Side-chain replacements in an antibody Fv against an Ignisphaera ArsR family regulator

The target was an ArsR family transcriptional regulator from Ignisphaera, possibly a single domain of it.

Target sequence: MFVKRRIQQKILEYLKERGEATDKELLEIIGKEFSISYTDLLKILMYLEIEGYIEVKLLKDSFNIVQKTASKRRIL

Starting design, heavy and light variable domains: VH: EVQLVQSGAEVKKPGSSVKVSCKASGGDFSLNHVSWVRQAPGQGLEWMGVIYPLIGSTNYAQKFQGRVTITADESTSTAYMELSSLRSEDTAVYYCARRVYGTDWIDYWGQGTLVTVSS VL: NFMLTQPHSVSESPGKTVTISCTRSSGSIGSYPVQWYQQRPGSAPTTVIYEDSKRPSGVPDRFSGSIDSSSNSASLTISGLKTEDEADYYCQSKGSNRGTMVFGGGTKLTVL

Structure prediction before any mutation:
Amino acid sequence: MFVKRRIQQKILEYLKERGEATDKELLEIIGKEFSISYTDLLKILMYLEIEGYIEVKLLKDSFNIVQKTASKRRIL
Amino acid sequence: EVQLVQSGAEVKKPGSSVKVSCKASGGDFSLNHVSWVRQAPGQGLEWMGVIYPLIGSTNYAQKFQGRVTITADESTSTAYMELSSLRSEDTAVYYCARRVYGTDWIDYWGQGTLVTVSS
Amino acid sequence: NFMLTQPHSVSESPGKTVTISCTRSSGSIGSYPVQWYQQRPGSAPTTVIYEDSKRPSGVPDRFSGSIDSSSNSASLTISGLKTEDEADYYCQSKGSNRGTMVFGGGTKLTVL
Repeated sequence: MFVKRRIQQKILEYLKERGEATDKELLEIIGKEFSISYTDLLKILMYLEIEGYIEVKLLKDSFNIVQKTASKRRIL
Repeated sequence: EVQLVQSGAEVKKPGSSVKVSCKASGGDFSLNHVSWVRQAPGQGLEWMGVIYPLIGSTNYAQKFQGRVTITADESTSTAYMELSSLRSEDTAVYYCARRVYGTDWIDYWGQGTLVTVSS
Repeated sequence: NFMLTQPHSVSESPGKTVTISCTRSSGSIGSYPVQWYQQRPGSAPTTVIYEDSKRPSGVPDRFSGSIDSSSNSASLTISGLKTEDEADYYCQSKGSNRGTMVFGGGTKLTVL
């Protein structure tokens, strides 16, 4: 899906510039341009984590997301 | 309170398949990952694979690639592991194990399911 | 791809301290969190240490975990040994592959 790919690219670009972000911050930033639910964001984050682009850590009431370096990305 | 309840013990013949269920109660099933880990008699723990129920994605250990299928049913909060082309060395206790999204550790284990493969 | 190597068995007297090692064959032990599981005979494993050194609720503080980068290993230390600590202990970590779990071979702890 082209929209899903654009959202993924926006997430990765934001993380590259900021170093890290919470799921709440990403939902806010993405929501300015796209109509997306929290559940849809979680699906995208899980996909990006599975593909090796991000690392997700559970905080008390949110997730903290960081971009992984190229050396830690998925090996197909 | 989180519980993982597995289906009962099974006795299988070589060449057949087995499907073990793992019903989760408590917690948010879609926000958790379910791994399957087996343990042959007198042996250590061996990871088989994982499912991410929210998106249905799986990742399997290379040893089991082509023989294992892991699925999940969100409506019943149940994960399944199917192992095909059974051999005697597949005799083991099979555990489901839950990992909360965003963590790297198992917080709950199922009670285990003994699968015996004998001719 | 990597392995985690543990001693096959360790033994120690009640009240004493035991350390169980877990050596990573490739990649840095410090790059990915290490977990420790306790398995009593006939029972499912339970987590005693997660993220290198953290204890789940209900695990006594005599269980501790540490990382040694120079030997590329993790350690589980149990002080004030009790007979109830007699069990098999497994370390676990991962590599860059997502969702994977690699277990050590396990260590049988005997409390004599």

Residues are numbered sequentially along each chain, without an antibody numbering scheme, and those marked heavy or light belong to the binder. All structures and binding effects here came from computation, not from experiment.

The starting design sat on the target mainly through its heavy chain. In CDR-H2, heavy Tyr52, Leu54 and Ile55 lay along a target helix bearing Lys43, Met46, Tyr47 and Ile50. In CDR-H3, heavy Tyr101 reached between that helix and the neighbouring strands, while heavy Gly102 and Thr103 met target Leu58. Light Arg98 touched target Ile50 and Glu51.

1. When heavy Gly102 to Ala was introduced into the starting design, predicted binding declined sharply. The glycine had made a backbone-to-backbone hydrogen bond with target Leu58, and the mutant could not be placed reliably on the target. So close an approach to a strand may leave no room for even a methyl group.

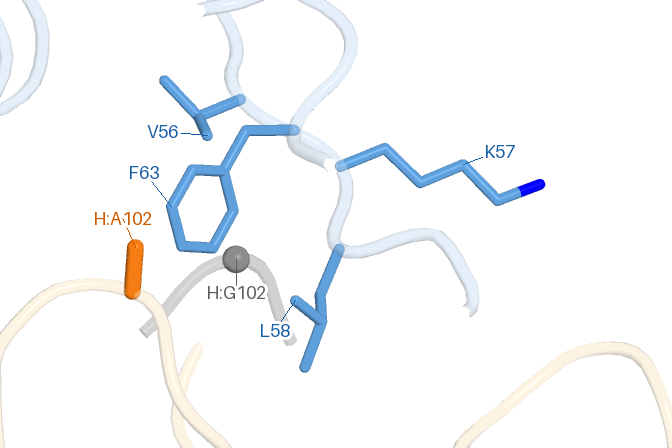
Heavy Gly102 to Ala near target Val56, Lys57, Leu58 and Phe63, with the old residue in gray, the new one in orange and the target in blue. Each close-up shows one of several predicted models, with close polar atoms joined by dashes; the text follows the consensus of the predictions, so the two can differ.

2. Modelled engagement by the heavy Leu54 to Asp mutant waned severely. Leucine had rested against target Lys43 and Met46, whereas aspartate gave no trustworthy arrangement. A nearby lysine can make an acid look attractive, but this spot probably favored nonpolar contact with the methionine and the lysine's hydrocarbon stem.

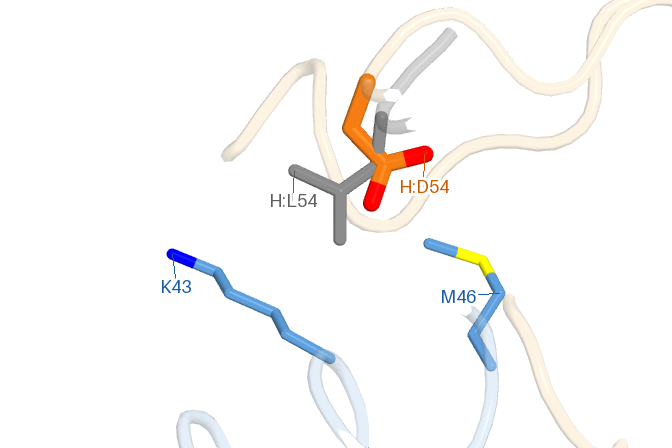
Heavy Leu54 to Asp beside target Lys43 and Met46, with the old binder overlaid on the new pose.

3. Here heavy Tyr101 to Phe raised predicted binding. Tyrosine had touched target Met46, Val56 and Phe63 and hydrogen-bonded to target Glu49. Phenylalanine gave up the glutamate, kept the others and added target Leu45, while heavy His33 came against target Met46. A ring without a hydroxyl apparently suited this greasy pocket well enough to outweigh the lost bond. The mutant became the best design so far.

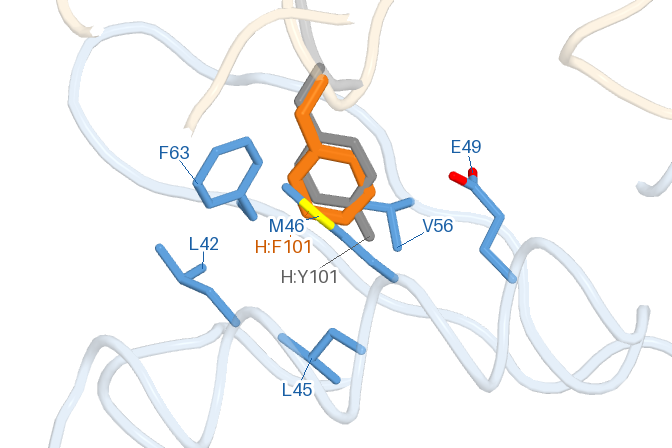
Heavy Tyr101 to Phe among target Leu45, Met46, Glu49, Val56 and Phe63.

4. The binder was changed by heavy Ile55 to Arg, heavy Phe101 to Tyr and light Pro33 to Asn. What followed for computed binding was a large impairment. The isoleucine had touched target Lys43 and Met46, the phenylalanine had filled its pocket, and the proline, in CDR-L1, had met target Arg74. No dependable complex emerged, and this mutant alone could not apportion the blame.

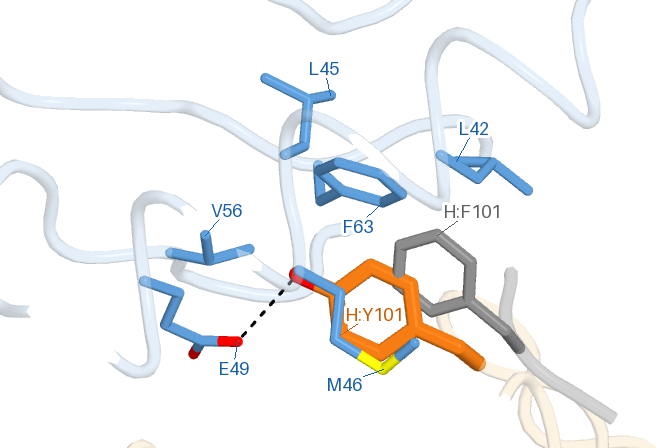
Heavy Phe101 to Tyr near target Leu45, Met46, Val56 and Phe63, with the old binder overlaid on the new pose.

5. When light Lys94 to Arg was introduced into the best design so far, predicted binding improved. This CDR-L3 lysine had lacked a lasting partner, but arginine formed a salt bridge with target Glu55, plausibly through its longer reach and broad charged tip. The gain came although light Glu51 lost its bridge to target Lys57 and heavy Asp104 now lay near the like-charged target Glu55. Light Arg94 was carried forward with heavy Phe101.

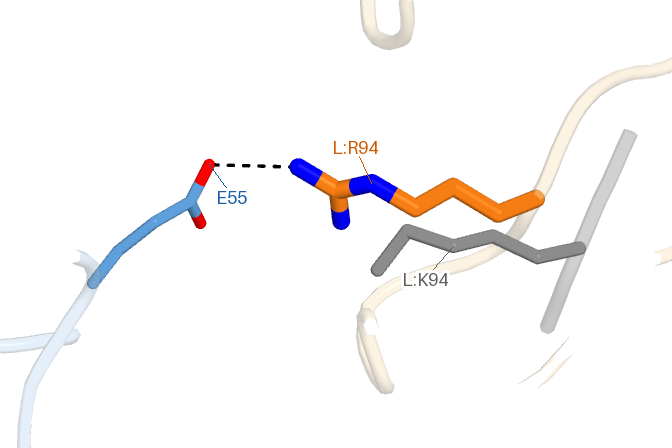
Light Lys94 to Arg beside target Glu55.

6. Modelled engagement by the heavy Tyr52 to Ile mutant persisted almost unchanged. Isoleucine kept the contact with target Ile50 and added target Met46, and heavy Phe101 reached target Leu42, but light Arg98 lost a salt bridge to target Glu55. An aromatic ring thus seemed dispensable here. With no clear gain, the tyrosine stayed.

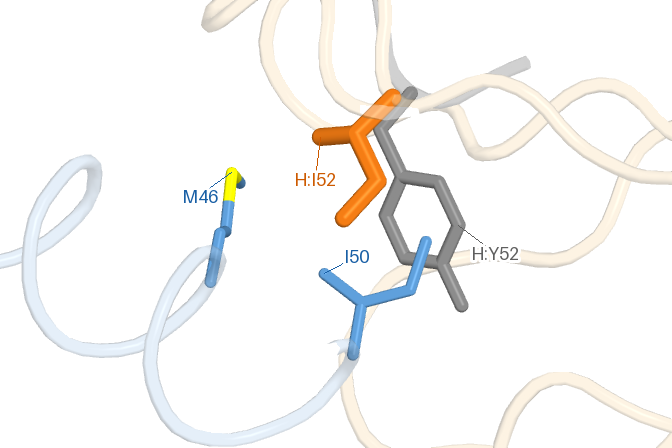
Heavy Tyr52 to Ile beside target Met46 and Ile50.

7. Here heavy Phe101 to Arg greatly lowered predicted binding. Arginine still touched target Met46 and Phe63, and it gained a salt bridge to target Glu49 and a hydrogen bond to the backbone of target Leu42. However, it let go of target Leu45 and Val56. The polar bonds probably could not repay the lost packing and the cost of drawing a charge out of water.

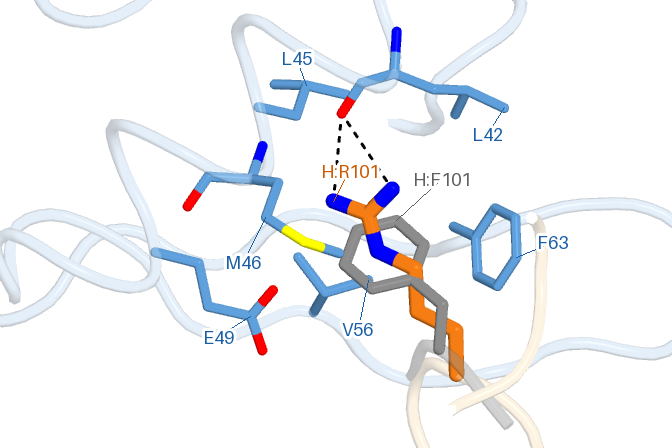
Heavy Phe101 to Arg among target Leu42, Leu45, Met46, Glu49, Val56 and Phe63.

8. The binder was changed by heavy Ile55 to Arg alone, and a severe impairment of computed binding followed. Isoleucine had nestled against target Lys43, Met46 and Tyr47, while the mutant's placement was uncertain. A long cation likely fitted poorly on this patch beside a lysine. This replacement could by itself have accounted for the fourth mutant's decline.

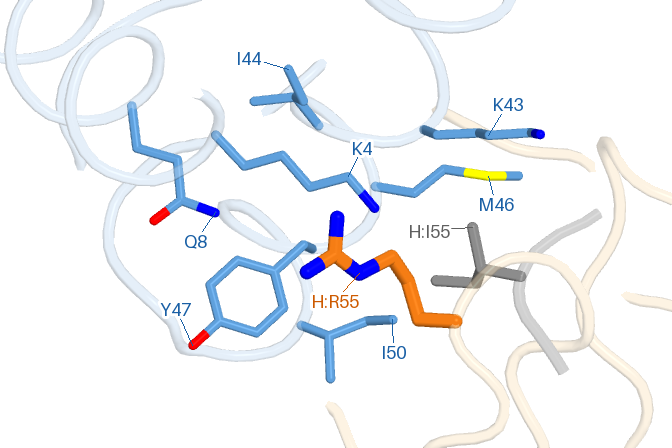
Heavy Ile55 to Arg near target Lys43, Met46, Tyr47 and Ile50.

9. When heavy Ile55 to Lys was introduced, predicted binding fell steeply. The same snug contacts with the helix gave way to a complex that could not be modelled with confidence. Agreement between lysine and arginine suggested that the trouble lay in positive charge or in losing the branched, nonpolar shape.

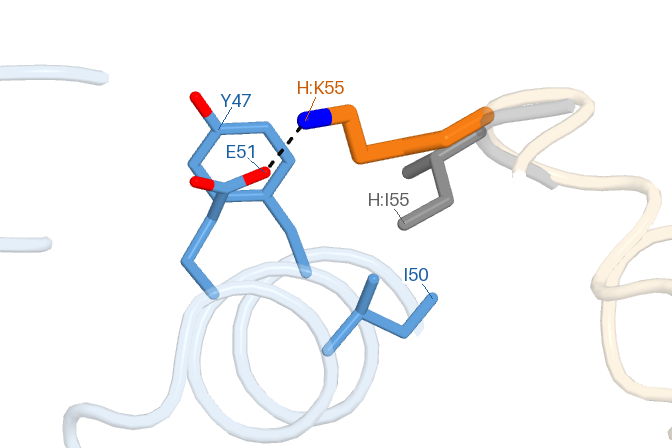
Heavy Ile55 to Lys near target Tyr47, Ile50 and Glu51, with the old binder overlaid on the new pose.

10. Expected engagement by the heavy Gly102 to Ser mutant waned drastically. Where glycine had paired with the backbone of target Leu58, serine left no convincing pose. Like alanine it is small, so the position seemed to need either the space or the backbone freedom that glycine offers.

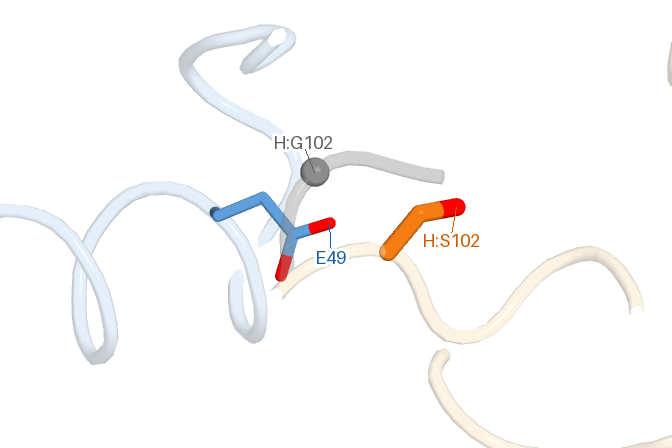
Heavy Gly102 to Ser near target Glu49, with the old binder overlaid on the new pose.

11. Here heavy Phe101 to Tyr, heavy Thr103 to Tyr and light Arg98 to Lys together lowered predicted binding. Heavy Tyr101 hydrogen-bonded to the backbone of target Met46 but lost target Leu45, and heavy His33 left that methionine. Heavy Tyr103 lay on target Leu58, as threonine had. Light Arg98 had by now been bridging target Glu49 and Glu55 and bonding to the backbone of target Val56, and lysine kept all but the Glu55 bridge. The decline fitted the earlier preference for phenylalanine, though any of the replacements could have contributed.

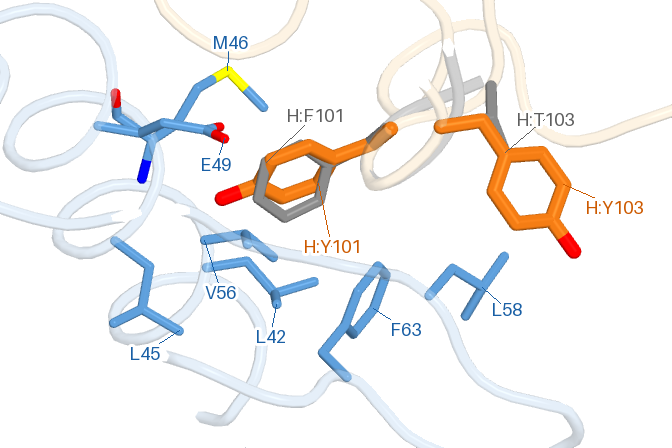
Heavy Phe101 to Tyr and heavy Thr103 to Tyr among target Leu45, Met46, Val56, Leu58 and Phe63.

12. The binder was changed by heavy Leu54 to Trp. What followed for modelled binding was impairment. Tryptophan retained target Lys43 and Met46 and spread onto target Thr39 and Leu42, so the contacts alone did not explain the loss. The bulky ring may have fitted less comfortably than leucine despite touching more of the helix.

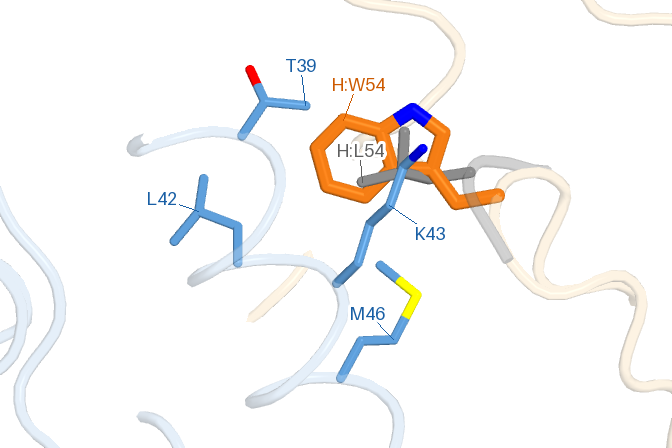
Heavy Leu54 to Trp beside target Thr39, Leu42, Lys43 and Met46.

13. When heavy Ser57 to Val was introduced, predicted binding held about steady. This CDR-H2 serine had only grazed target Ile50, and valine made fuller contact with it. The added nonpolar surface was perhaps too peripheral to matter, and the replacement was not kept.

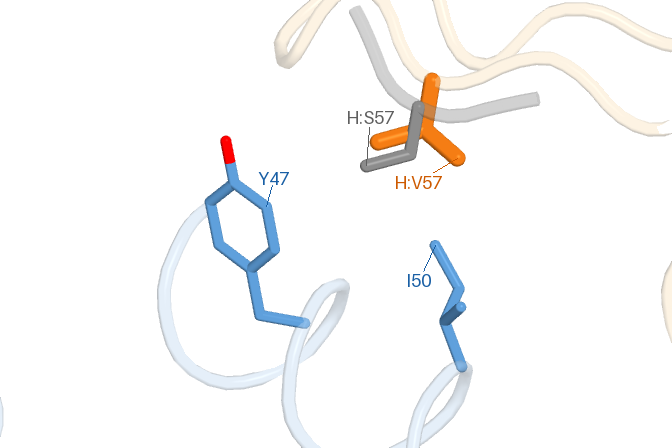
Heavy Ser57 to Val near target Tyr47 and Ile50.

14. Computed engagement by the light Arg98 to Asn mutant remained much the same. The salt bridges to target Glu49 and Glu55 disappeared, but asparagine hydrogen-bonded to target Lys68 and to the backbones of target Glu49 and Ile54. Heavy Tyr52 also gained a bond to target Glu49 and contact with target Met46. One polar network seemed to substitute for another, and the arginine was retained.

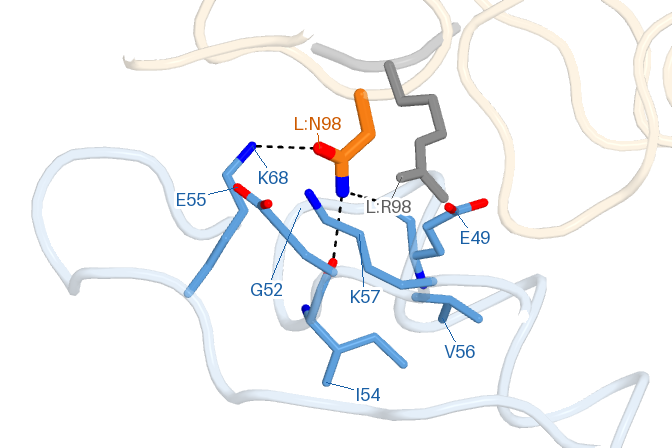
Light Arg98 to Asn among target Glu49, Ile54, Glu55, Val56 and Lys68.

15. Here heavy Tyr52 to His lowered predicted binding by a wide margin. Histidine leaned on target Ile50 just as tyrosine had, and heavy Leu54 gained target Leu42. The contacts therefore offered no explanation, although a smaller, polar ring might cover the isoleucine less well.

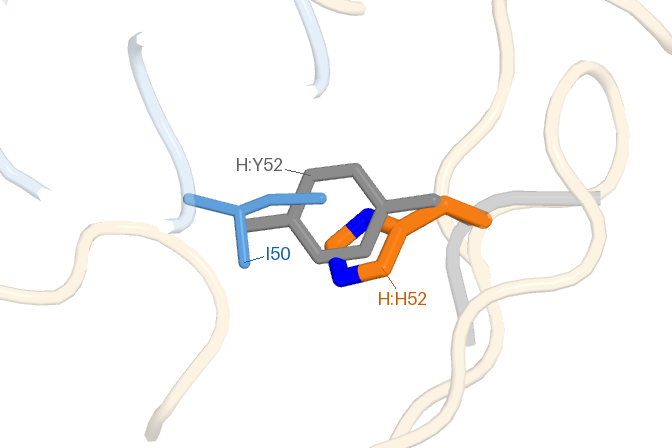
Heavy Tyr52 to His beside target Ile50.

16. The binder was changed by heavy Gly102 to Trp, and expected binding was badly impaired. The pose shifted as tryptophan settled against target Leu42, Leu45, Met46 and Val56 and hydrogen-bonded to target Glu49. The backbone bond to target Leu58 vanished, heavy Thr103 left that residue, and heavy Phe101 lost target Leu45 and Val56. The new ring appeared to compete with its neighbour for the pocket while pulling the loop off the strand.

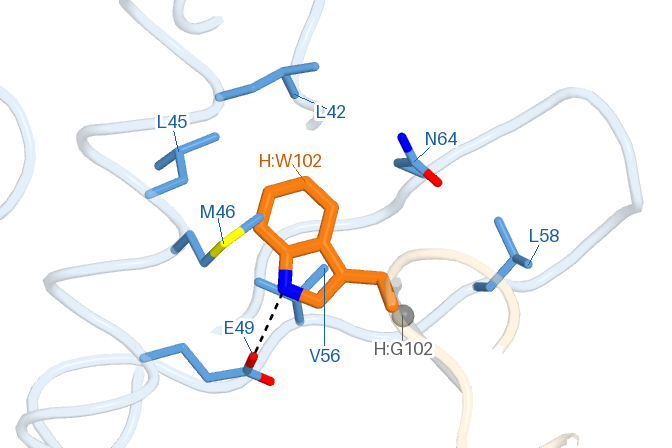
Heavy Gly102 to Trp among target Leu42, Leu45, Met46, Glu49, Val56 and Leu58.

17. When heavy Tyr52 to Arg, heavy Val100 to Leu and light Arg98 to Thr were introduced together, predicted binding improved. Heavy Arg52 stayed on target Ile50, and heavy Leu100 pressed against target Leu58, which valine had merely brushed. Light Thr98 touched target Glu49 without the former salt bridges. Elsewhere, heavy Phe101 gained target Leu42 and heavy His33 left target Met46. Light Glu51 regained its bridge to target Lys57, although the like-charged light Lys54 lay close by. Target Glu55 lost both its bridge to light Arg94 and its proximity to heavy Asp104. Fuller nonpolar packing may have helped, but no single replacement could be credited. All three were kept.

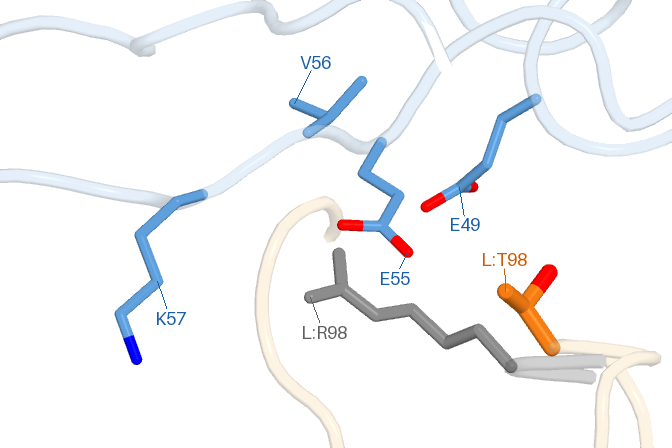
Light Arg98 to Thr near target Glu49, Glu55, Val56 and Lys57.

That mutant was the best overall and was predicted to bind far better than the start. It carried heavy Arg52, Leu100 and Phe101 with light Arg94 and Thr98, and its interface was modelled with confidence.

Final design: VH: EVQLVQSGAEVKKPGSSVKVSCKASGGDFSLNHVSWVRQAPGQGLEWMGVIRPLIGSTNYAQKFQGRVTITADESTSTAYMELSSLRSEDTAVYYCARRLFGTDWIDYWGQGTLVTVSS VL: NFMLTQPHSVSESPGKTVTISCTRSSGSIGSYPVQWYQQRPGSAPTTVIYEDSKRPSGVPDRFSGSIDSSSNSASLTISGLKTEDEADYYCQSRGSNTGTMVFGGGTKLTVL

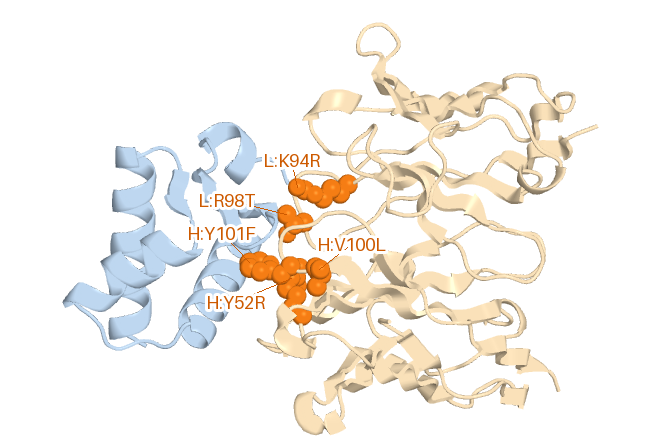
The whole final complex, with the target in pale blue, the binder in pale orange and the side chains that differ from the start as orange spheres.

For this target, the predictions favor a nonpolar grip on the helix joined to backbone pairing with the strand. Heavy 101 does best with phenylalanine, seated among target Leu42, Leu45, Met46, Val56 and Phe63. Heavy 102 calls for glycine against target Leu58, flanked in the best design by heavy Leu100 and Thr103. Heavy 54 and 55 favor medium-sized aliphatic side chains, leucine and isoleucine, over target Lys43, Met46 and Tyr47.

The surroundings allow more choice. Heavy 52 can cover target Ile50 with tyrosine, isoleucine or, at least in combination, arginine, and light 98 need not be charged. Arginine is favored over lysine at light 94, although its salt bridge did not persist. The predictions argue against any side chain at heavy 102, a hydroxyl or positive charge at heavy 101, aspartate or tryptophan at heavy 54, cations at heavy 55 and histidine at heavy 52.